# Fitting a helical minibinder to a grass UspA domain

The starting design is an 80-residue minibinder with four helices, set against a UspA domain-containing protein from the grass family, Poaceae.

Target sequence: MDLATVPRPASEKVHLAVGDDAKQCWLTLRWALHFIPPQMLLVLVHIHRPTTPTVLGASVAASKLTEDHVRAHRISEKNVIEKNLKECLQMYKVQADILIIDKDDVVVGLGEVVKDQKVTTLVMGVKRRKHGWKSKTADALEKQADCLCNILYLHEGILVASSPSR

Starting binder: MFSEEEQKVFEGLPFAGNPEEKKVTEGYSEEFLKKMVETQMRVKKLFEELAKAKSTEERRRIMREIHKVVEENRKDYEKQ

Predicted structure:
């Protein structure tokens, strides 16, 4: 399919949760490129914890931060993240939509995405633990996700576990 | 030795990449690598079936199969 002409029509979407780590993003995209058929629409999901602007050497200016300044900072951060994700997609020749959600808590943010977007397949990274594959985010999401969402867990770009099917 | 189809699946895994990716698999036995490639190949084929699924029930059946395939290999993977 020519990427320049028509977006991939998808009968089904696969949501890929990506964080701030460029290597993890690459490994997730590489996995999806090789294992998800091109007929499915990929959606990159990033939960961004907004930062507070910091003004060095301007103690009075810091006390004068306005709501407008904070809002502009958040928009700027989101634009940088979106640009970086688009560049990753272009570099690896992956066609995907991007969804960036501002939330302080990644579990809450992902849970809202799963509910609001009616996510049926979520792919996310996990870290190796002493006794298997555990993540506080994964455990909490499995409790929040309804029976329609299946979660696939990648470790270093390898599918190593999945949520139980319901 | 991998078949042609298994080799294509292997090339989609991090083992074939740069030296940093090879560190991920350092210490894996050849038997385990072959089992992992076979597992990933089965999952890939199930995703191809998922893309063709025409009903919610068919989709759920395929996702149950994917889960079963992944769980068969999970304990071996955790030991590595």
């Amino acid at each position: 399919m020519d990427l320049a002409t028509v977006p991939r029509p998808a009968s089904e979407k696969v949501h890929l949760a990506v964080g701030d780590d460029a290597k993890q993003c690459w490994l997730t995209l590489r996995w999806a490129l090789h294992f998800i058929p091109p007929q499915m629409l990929l959606v990159l999901v990033h939960i961004h914890r907004p930062t507070t602007p910091t003004v060095l050497g301007a103690s009075v200016a810091a006390s004068k931060l306005t709501e407008d300044h904070v809002r502009a900072h958040r928009i700027s951060e989101k634009n940088v993240i979106e640009k970086n994700l688009k560049e990753c997609l272009q570099m690896y020749k992956v066609q995907a939509d991007i969804l960036i959600i501002d939330k302080d808590d990644v579990v809450v943010g992902l849970g809202e995405v799963v509910k609001d977007q009616k996510v049926t397949t979520l792919v996310m990274g996990v870290k190796r633990r002493k006794h298997g594959w555990k993540s506080k985010t994964a455990d909490a999401l499995e409790k929040q996700a309804d029976c329609l969402c299946n979660i696939l867990y990648l470790h270093e770009g390898i599918l190593v576990a999945s949520s139980p099917s319901r | 030795m991998f078949s042609e189809e298994e080799q294509k699946v292997f090339e989609g895994l991090p083992f074939a990449g740069n030296p940093e990716e090879k560190k991920v698999t350092e210490g894996y036995s050849e038997e385990f690598l072959k089992k992992m490639v076979e597992t990933q190949m089965r999952v890939k084929k199930l995703f191809e079936e998922l893309a063709k699924a025409k009903s919610t029930e068919e989709r759920r059946r395929i996702m149950r199969e994917i889960h079963k395939v992944v769980e068969e290999n999970r304990k071996d993977y955790e030991k590595q």

The binder's first two helices and their connecting loop lie near target Arg30. Helix 3 covers target Phe35 and Pro37, while helix 4 follows the target strand around Leu159 and reaches Trp133.

All structures and binding changes here come from computation, not experiment. Each candidate is compared with the parent sequence, the best design up to that point. Residues belong to the binder unless marked as the target's.

## Around target Arg30 and Asn150

Q: Glu21 forms a salt bridge with target Arg30. Is the Glu21→Leu candidate a better binder than the parent sequence?

A: No, they are predicted to be on par, so the parent stays. Leucine rests against target Trp26 instead, perhaps making up for the lost charge pair.

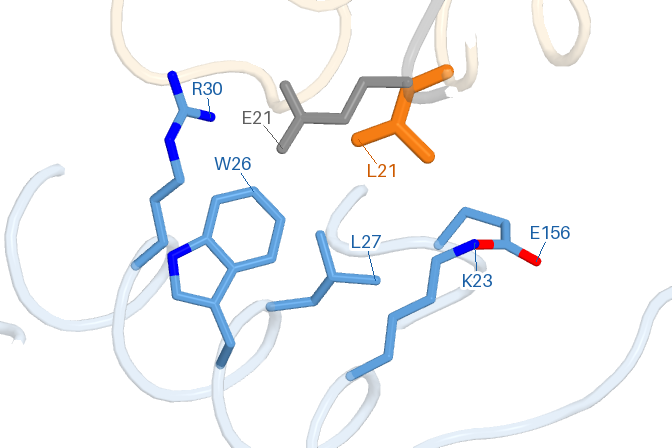
Glu21→Leu near target Trp26 and Arg30, with the old side chain gray, the new one orange and target residues blue. These views use one predicted model apiece and draw its polar contacts as dashes; the discussion ignores those that don't recur across predictions.

Q: Gly17, in a loop, has no lasting target contact. Would ordering Gly17→Gln give a better binder?

A: No, an equivalent one is expected. Glutamine reaches target Arg30, but Glu11 loses its backbone hydrogen bond to that residue, possibly cancelling the gain.

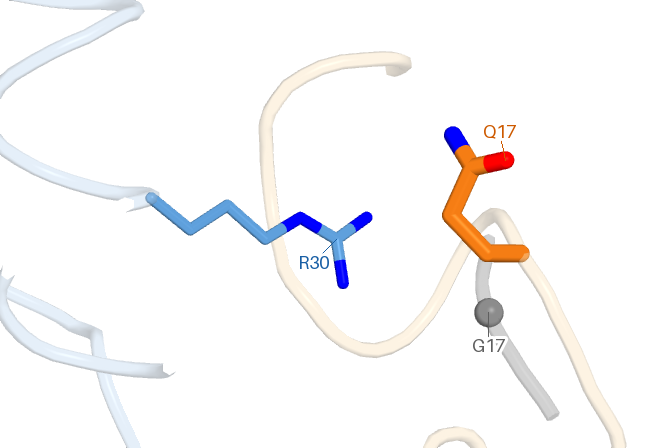
Gly17→Gln beside target Arg30.

Q: Met63, on helix 4, lies against target Asn150. Does binding get worse or better with Met63→Ile?

A: Most likely neither, by prediction. Isoleucine keeps the contact, suggesting room for a branched side chain.

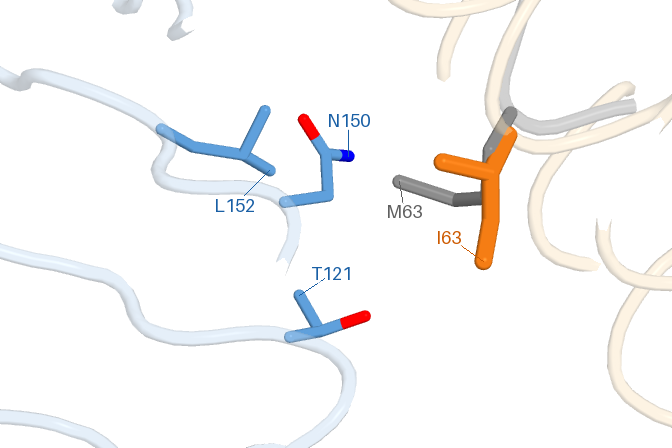
Met63→Ile with target Thr121, Asn150 and Leu152.

## Target Phe35 and the neighbouring strand

Q: Phe15 touches target Ile158, and Gln40 meets target Phe35 while hydrogen-bonding to the target's Leu159 backbone. Lys45 has no stable partner, and Glu78 touches target Gly132 and Trp133. Does combining Phe15→Leu, Gln40→His, Lys45→Gln and Glu78→Asp improve the binder?

A: Yes, it is predicted to be the better binder and becomes the parent sequence. His40 keeps both of glutamine's interactions and also presses against target Leu159, while the other three new residues make no lasting contact. A flat ring that can hydrogen-bond plausibly suits this spot, but no replacement can be credited alone.

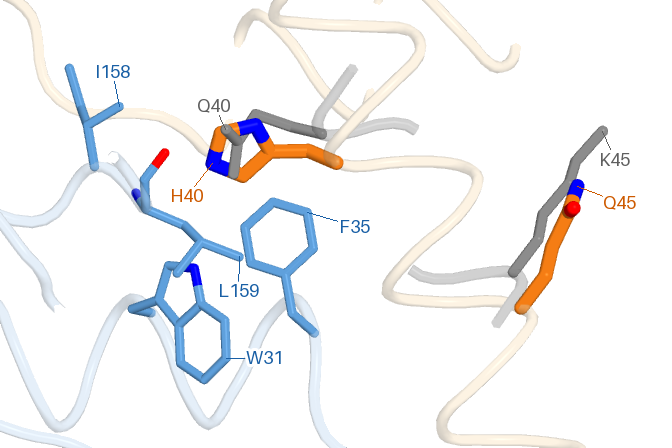
Gln40→His and Lys45→Gln with target Trp31, Phe35, Ile158 and Leu159.

Q: Tyr77 rests on target Trp133 and Val160. Would Tyr77→Phe give a better binder?

A: No, the prediction is an equivalent binder, and the parent stays. Phenylalanine keeps both contacts, so the hydroxyl appears dispensable.

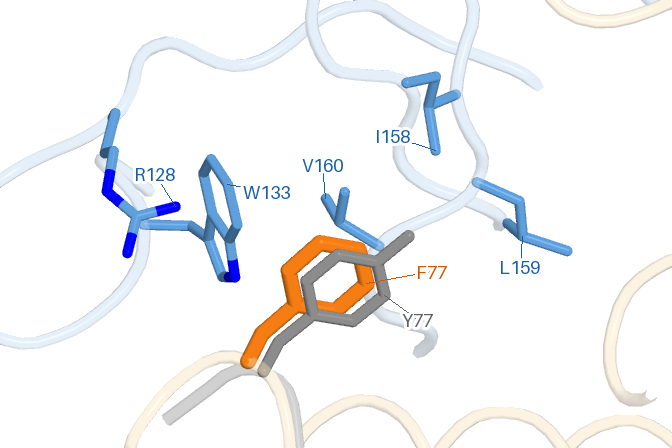
Tyr77→Phe with target Trp133, Ile158 and Val160.

Q: Val9 touches target Phe35, Pro14 meets target Leu27, Gly157 and Ile158, and Met36 also meets target Ile158. Phe47 sits among target Ile36, Pro37, Met40, Thr121 and Leu152. How does binding respond to Val9→Phe, Pro14→Leu, Met36→Phe and Phe47→Asn together?

A: It is predicted to get far worse. The new phenylalanines keep their predecessors' partners, but Leu14 only grazes target Ile158. Asn47 trades its whole cluster for a hydrogen bond to the target's Phe35 backbone. A small polar group in this largely hydrophobic pocket is a likely cause, though the other replacements may contribute.

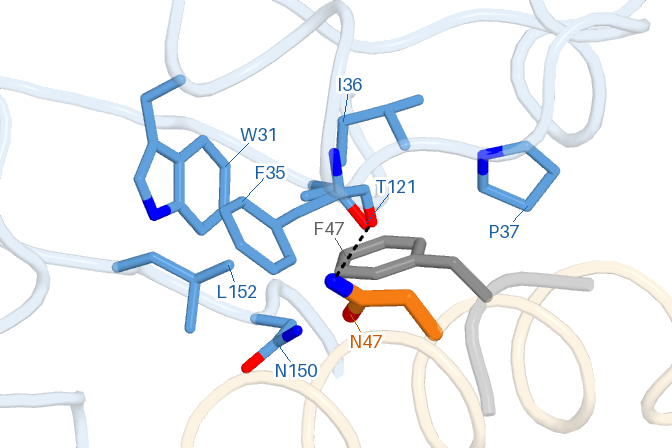
Phe47→Asn with target Phe35, Ile36, Pro37, Thr121 and Leu152.

Q: Val24, on helix 2, has no lasting target contact in the parent. Is the Val24→Arg candidate a better binder?

A: Yes, it is predicted to bind better and is carried forward as the parent sequence. Arginine only brushes target Glu156, while backbone hydrogen bonds return between Leu13 and target Arg30 and between Arg60 and target Arg166. Attraction to the nearby glutamate may help, but so light a contact does not fully explain the gain.

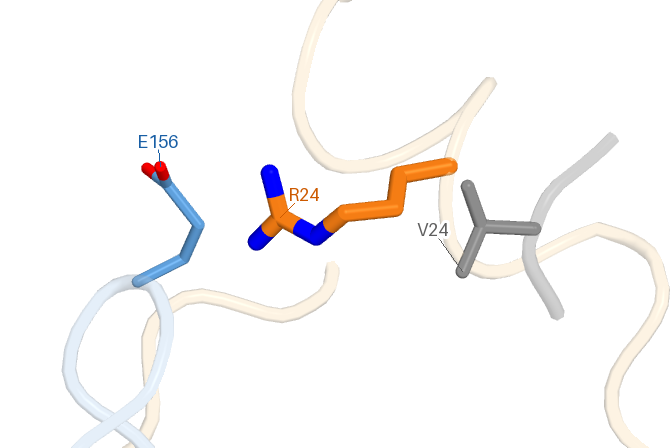
Val24→Arg beside target Glu156.

## Along helices 3 and 4

Q: Glu11 makes a backbone hydrogen bond with target Arg30, and Leu15 grazes target Ile158. Val70 covers target Leu159, Ala161 and Ser162, while Gln80 has no stable partner. Would Glu11→Gln, Leu15→Phe, Val70→Thr and Gln80→Leu give a better binder?

A: No, a worse one is expected. Gln11 and Thr70 keep the old contacts, Phe15 settles against target Ile158, and Leu80 stays free. However, Gly12 loses its backbone bond to target Arg30, and Pro14 leaves target Leu27. A shifted loop or threonine's hydroxyl on a mostly nonpolar patch could be responsible.

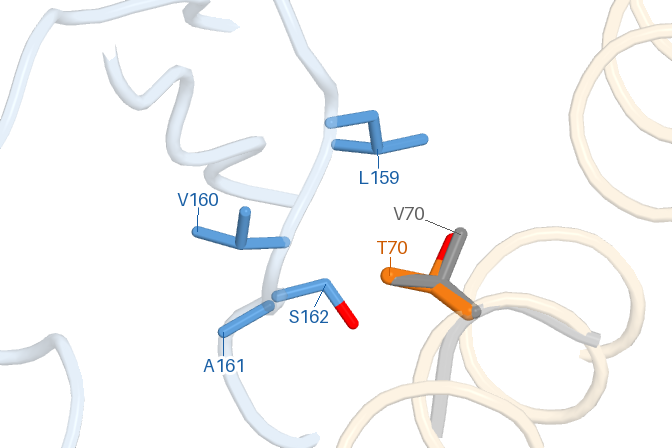
Val70→Thr with target Leu159, Val160, Ala161 and Ser162.

Q: His40 engages target Phe35 and Leu159, and Lys44 touches target Phe35. Met63 meets target Thr120 and Asn150, and Tyr77 meets target Trp133 and Val160. Does binding get worse or better with His40→Gln, Lys44→Arg, Met63→Arg and Tyr77→Phe?

A: Worse, according to the prediction. Gln40 still hydrogen-bonds to target Leu159 but no longer nestles against it. Arg44 keeps its contact, Phe77 adds target Ile158, and Arg63 gains a salt bridge with target Glu12 but fits less closely against target Asn150. The result is consistent with histidine being useful at position 40, without proving it.

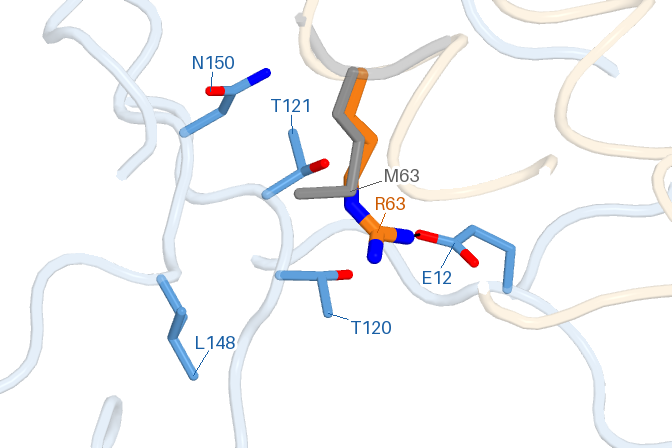
Met63→Arg with target Glu12, Thr120 and Asn150.

Q: Gln80 ends the chain without a lasting target contact. Is the Gln80→Val candidate a better binder?

A: No, the two are computed to be on par, so the parent stays. Valine only skims target Arg128, probably too little to matter.

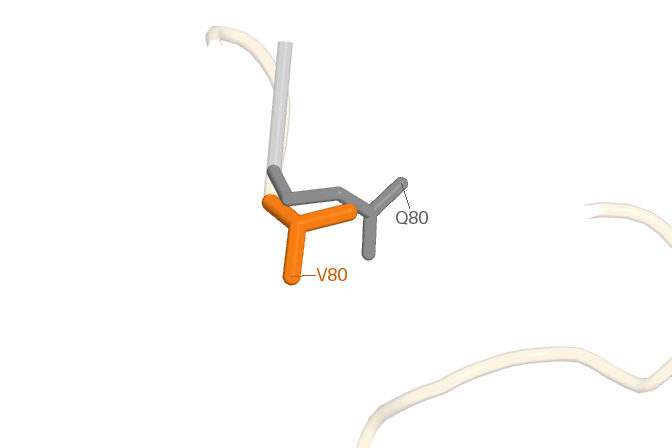
Gln80→Val, with no target residue close enough to be drawn.

Q: Asp78 lightly touches target Trp133. Would ordering Asp78→Tyr give a better binder?

A: No, an equivalent one is predicted. Tyrosine spreads over target Arg128, Arg129, Gly132 and Trp133 and makes hydrogen bonds along that loop, while Arg60 loses its bond to target Arg166. Extra contact at this edge seems to bring little net benefit.

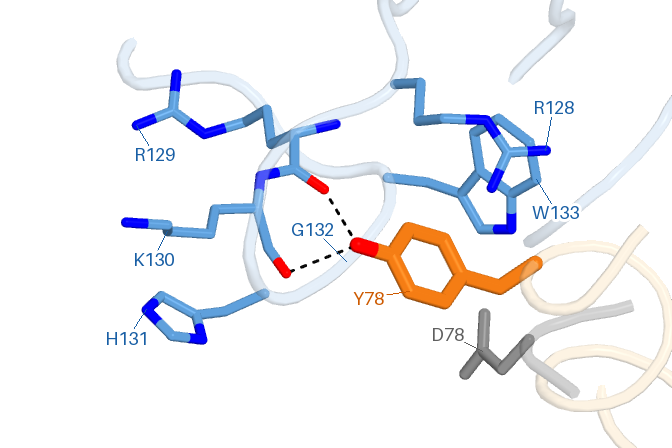
Asp78→Tyr with the target loop from Arg128 to Trp133.

Q: Glu48 just reaches target Pro37. Does binding get worse or better with Glu48→Ser?

A: Most likely neither, as modelled. Serine makes the same faint contact, suggesting that glutamate's length and charge matter little here.

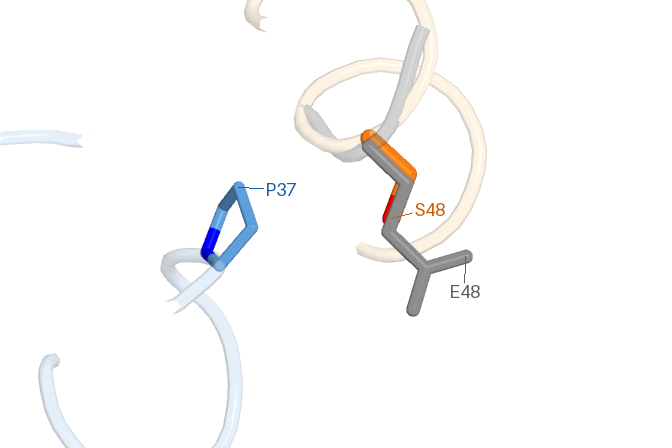
Glu48→Ser beside target Pro37.

## The charged rim and hydrophobic centre

Q: Arg24 brushes target Glu156, Lys44 touches target Phe35, Arg59 forms a salt bridge with target Glu12, and Arg64 lies against target Arg166. Does a candidate with Arg24→Pro, Lys44→Glu, Arg59→Lys and Arg64→Lys bind better?

A: No, it is predicted to be a poorer binder. Glu44 and Lys59 keep their partners, but Pro24 has none and Lys64 only grazes target Ser165 and Arg166. His67 also loses its hydrogen bond to target Ser163. Proline removes a previously favorable arginine and may distort helix 2, although its share of the loss is unknown.

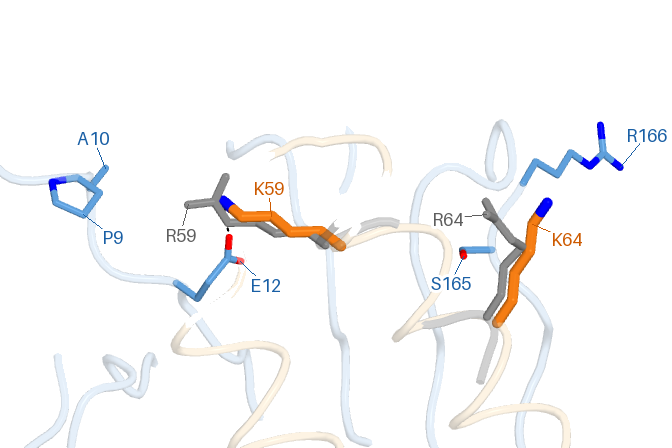
Arg59→Lys and Arg64→Lys with target Glu12, Ser165 and Arg166.

Q: Glu11 has its backbone bond with target Arg30, and Phe47 fills the pocket beside target Pro37. Arg59 pairs with target Glu12, and Ile66 skims target Asn150 and Leu152. Would Glu11→Leu, Phe47→Leu, Arg59→Ile and Ile66→Val give a better binder?

A: No, a worse one is expected. Leu11 keeps the backbone bond and Val66 still skims target Leu152, but Leu47 retains only target Pro37. Ile59 gives up the salt bridge and touches target Pro9. An underfilled pocket and the missing charge pair are both plausible causes.

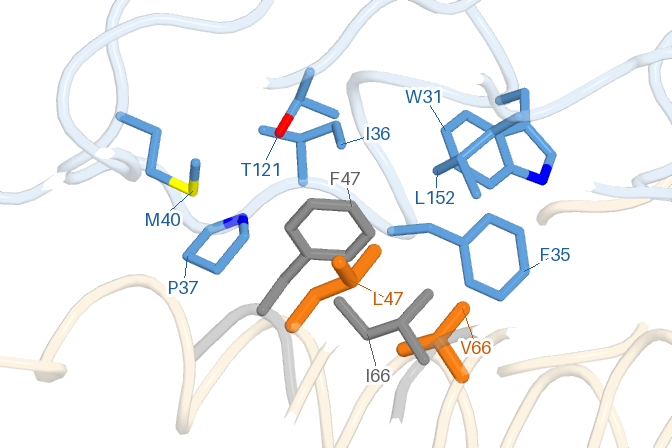
Phe47→Leu and Ile66→Val with target Ile36, Pro37, Met40 and Leu152.

Q: Leu13 touches target Phe35 and makes a backbone bond with target Arg30, which Glu21 grazes. Met36 meets target Ile158, and Arg74 meets target Ala161. Which way does binding move with Leu13→Arg, Glu21→Asp, Met36→Leu and Arg74→Lys?

A: It is predicted to weaken. Leu36 and Lys74 keep their contacts, and Asp21 forms a salt bridge with target Arg30. Arg13 keeps the backbone bond but leaves target Phe35, while Pro14 loses target Leu27 and Gly157. The loop may need a hydrophobic anchor, though no single replacement can be blamed.

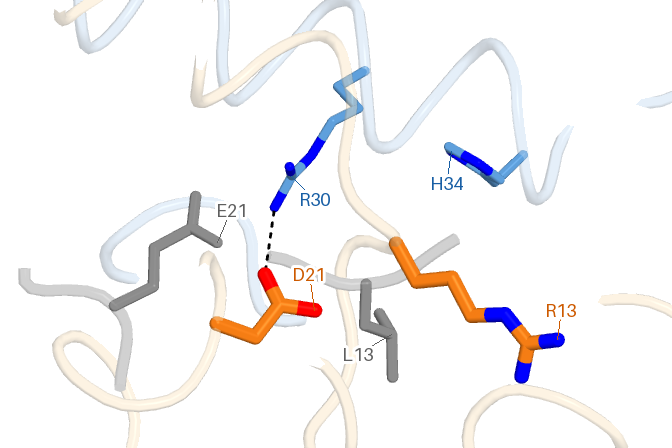
Leu13→Arg and Glu21→Asp near target Arg30 and His34, with the old binder laid onto the new pose.

Q: Asp78 makes only its light contact with target Trp133. Is the Asp78→Gln candidate a better binder?

A: No, they are predicted to be on par. Glutamine reaches target Gly132, and Arg60 again loses its bond to target Arg166. As with tyrosine, the position appears tolerant.

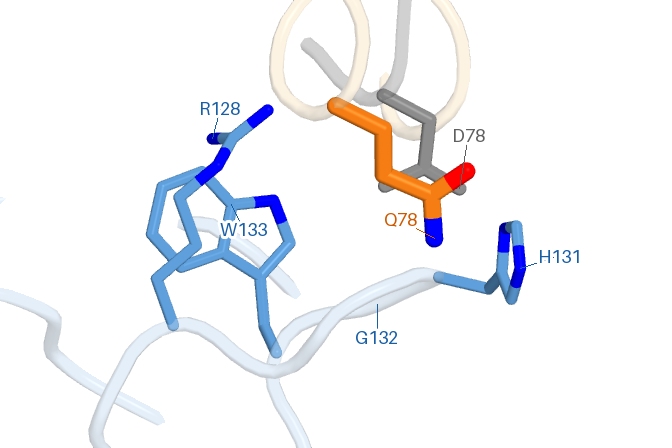
Asp78→Gln with target Arg128, Gly132 and Trp133.

Q: Met63 lies against target Thr120 and Asn150, with a backbone hydrogen bond to the latter. Would Met63→Gln give a better binder?

A: No, an equivalent one is expected, so the parent stays. Glutamine keeps the interactions with target Asn150 and hydrogen-bonds to the target's Thr120 backbone. This site seems to accept both polar and nonpolar uncharged side chains.

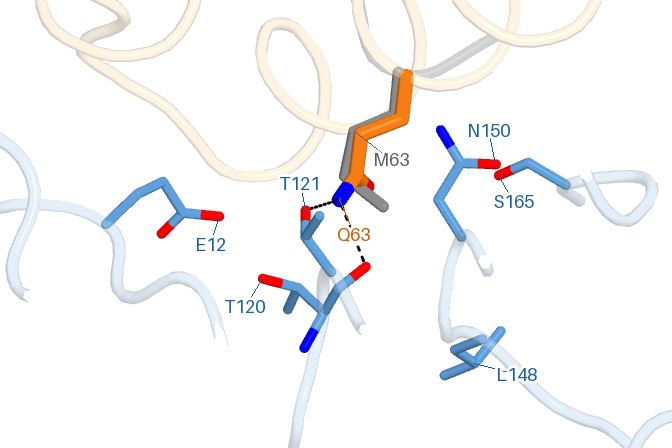
Met63→Gln with target Glu12, Thr120 and Asn150.

## What this target wants

The best design carries Phe15→Leu, Val24→Arg, Gln40→His, Lys45→Gln and Glu78→Asp. It is predicted to bind far better than the starting design, with a confidently modelled interface.

Final binder: MFSEEEQKVFEGLPLAGNPEEKKRTEGYSEEFLKKMVETHMRVKQLFEELAKAKSTEERRRIMREIHKVVEENRKDYDKQ

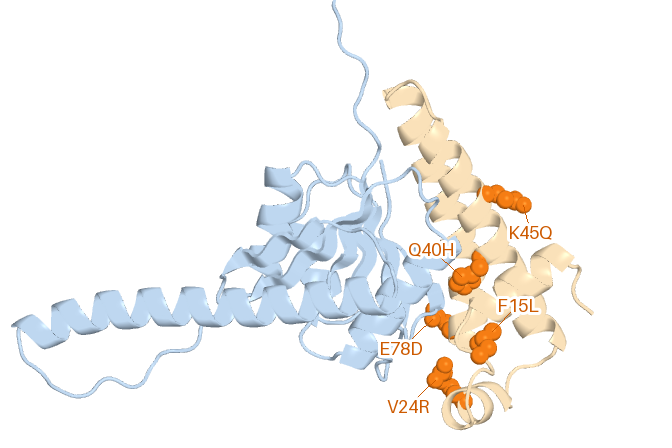
The final complex, with the target pale blue, the binder pale orange and side chains that differ from the start as orange spheres.

The predictions favor a well-filled hydrophobic centre. That means a large aromatic at position 47, histidine at 40 between target Phe35 and Leu159, and nonpolar Val43 and Val70 against the strand. Leu13 and Pro14 hold the loop against the target, and either tyrosine or phenylalanine serves at 77.

Around the rim, they favor arginine at 24 near target Glu156, the only gain traced to a single replacement. The modelled interface also retains a positive residue at 59 for target Glu12, His67's hydrogen bonds to target Ser162 and Ser163, and backbone bonds from residues 11–13 to target Arg30. Positions 17, 21, 48, 63, 78 and 80 tolerate the single replacements tried, and extra contacts there bring no clear predicted gain.

The predictions argue against shrinking Phe47, loosening the loop at Leu13 and Pro14, putting proline at 24 or removing the charge at 59. Each warning comes from combined replacements, so treat it as an inference.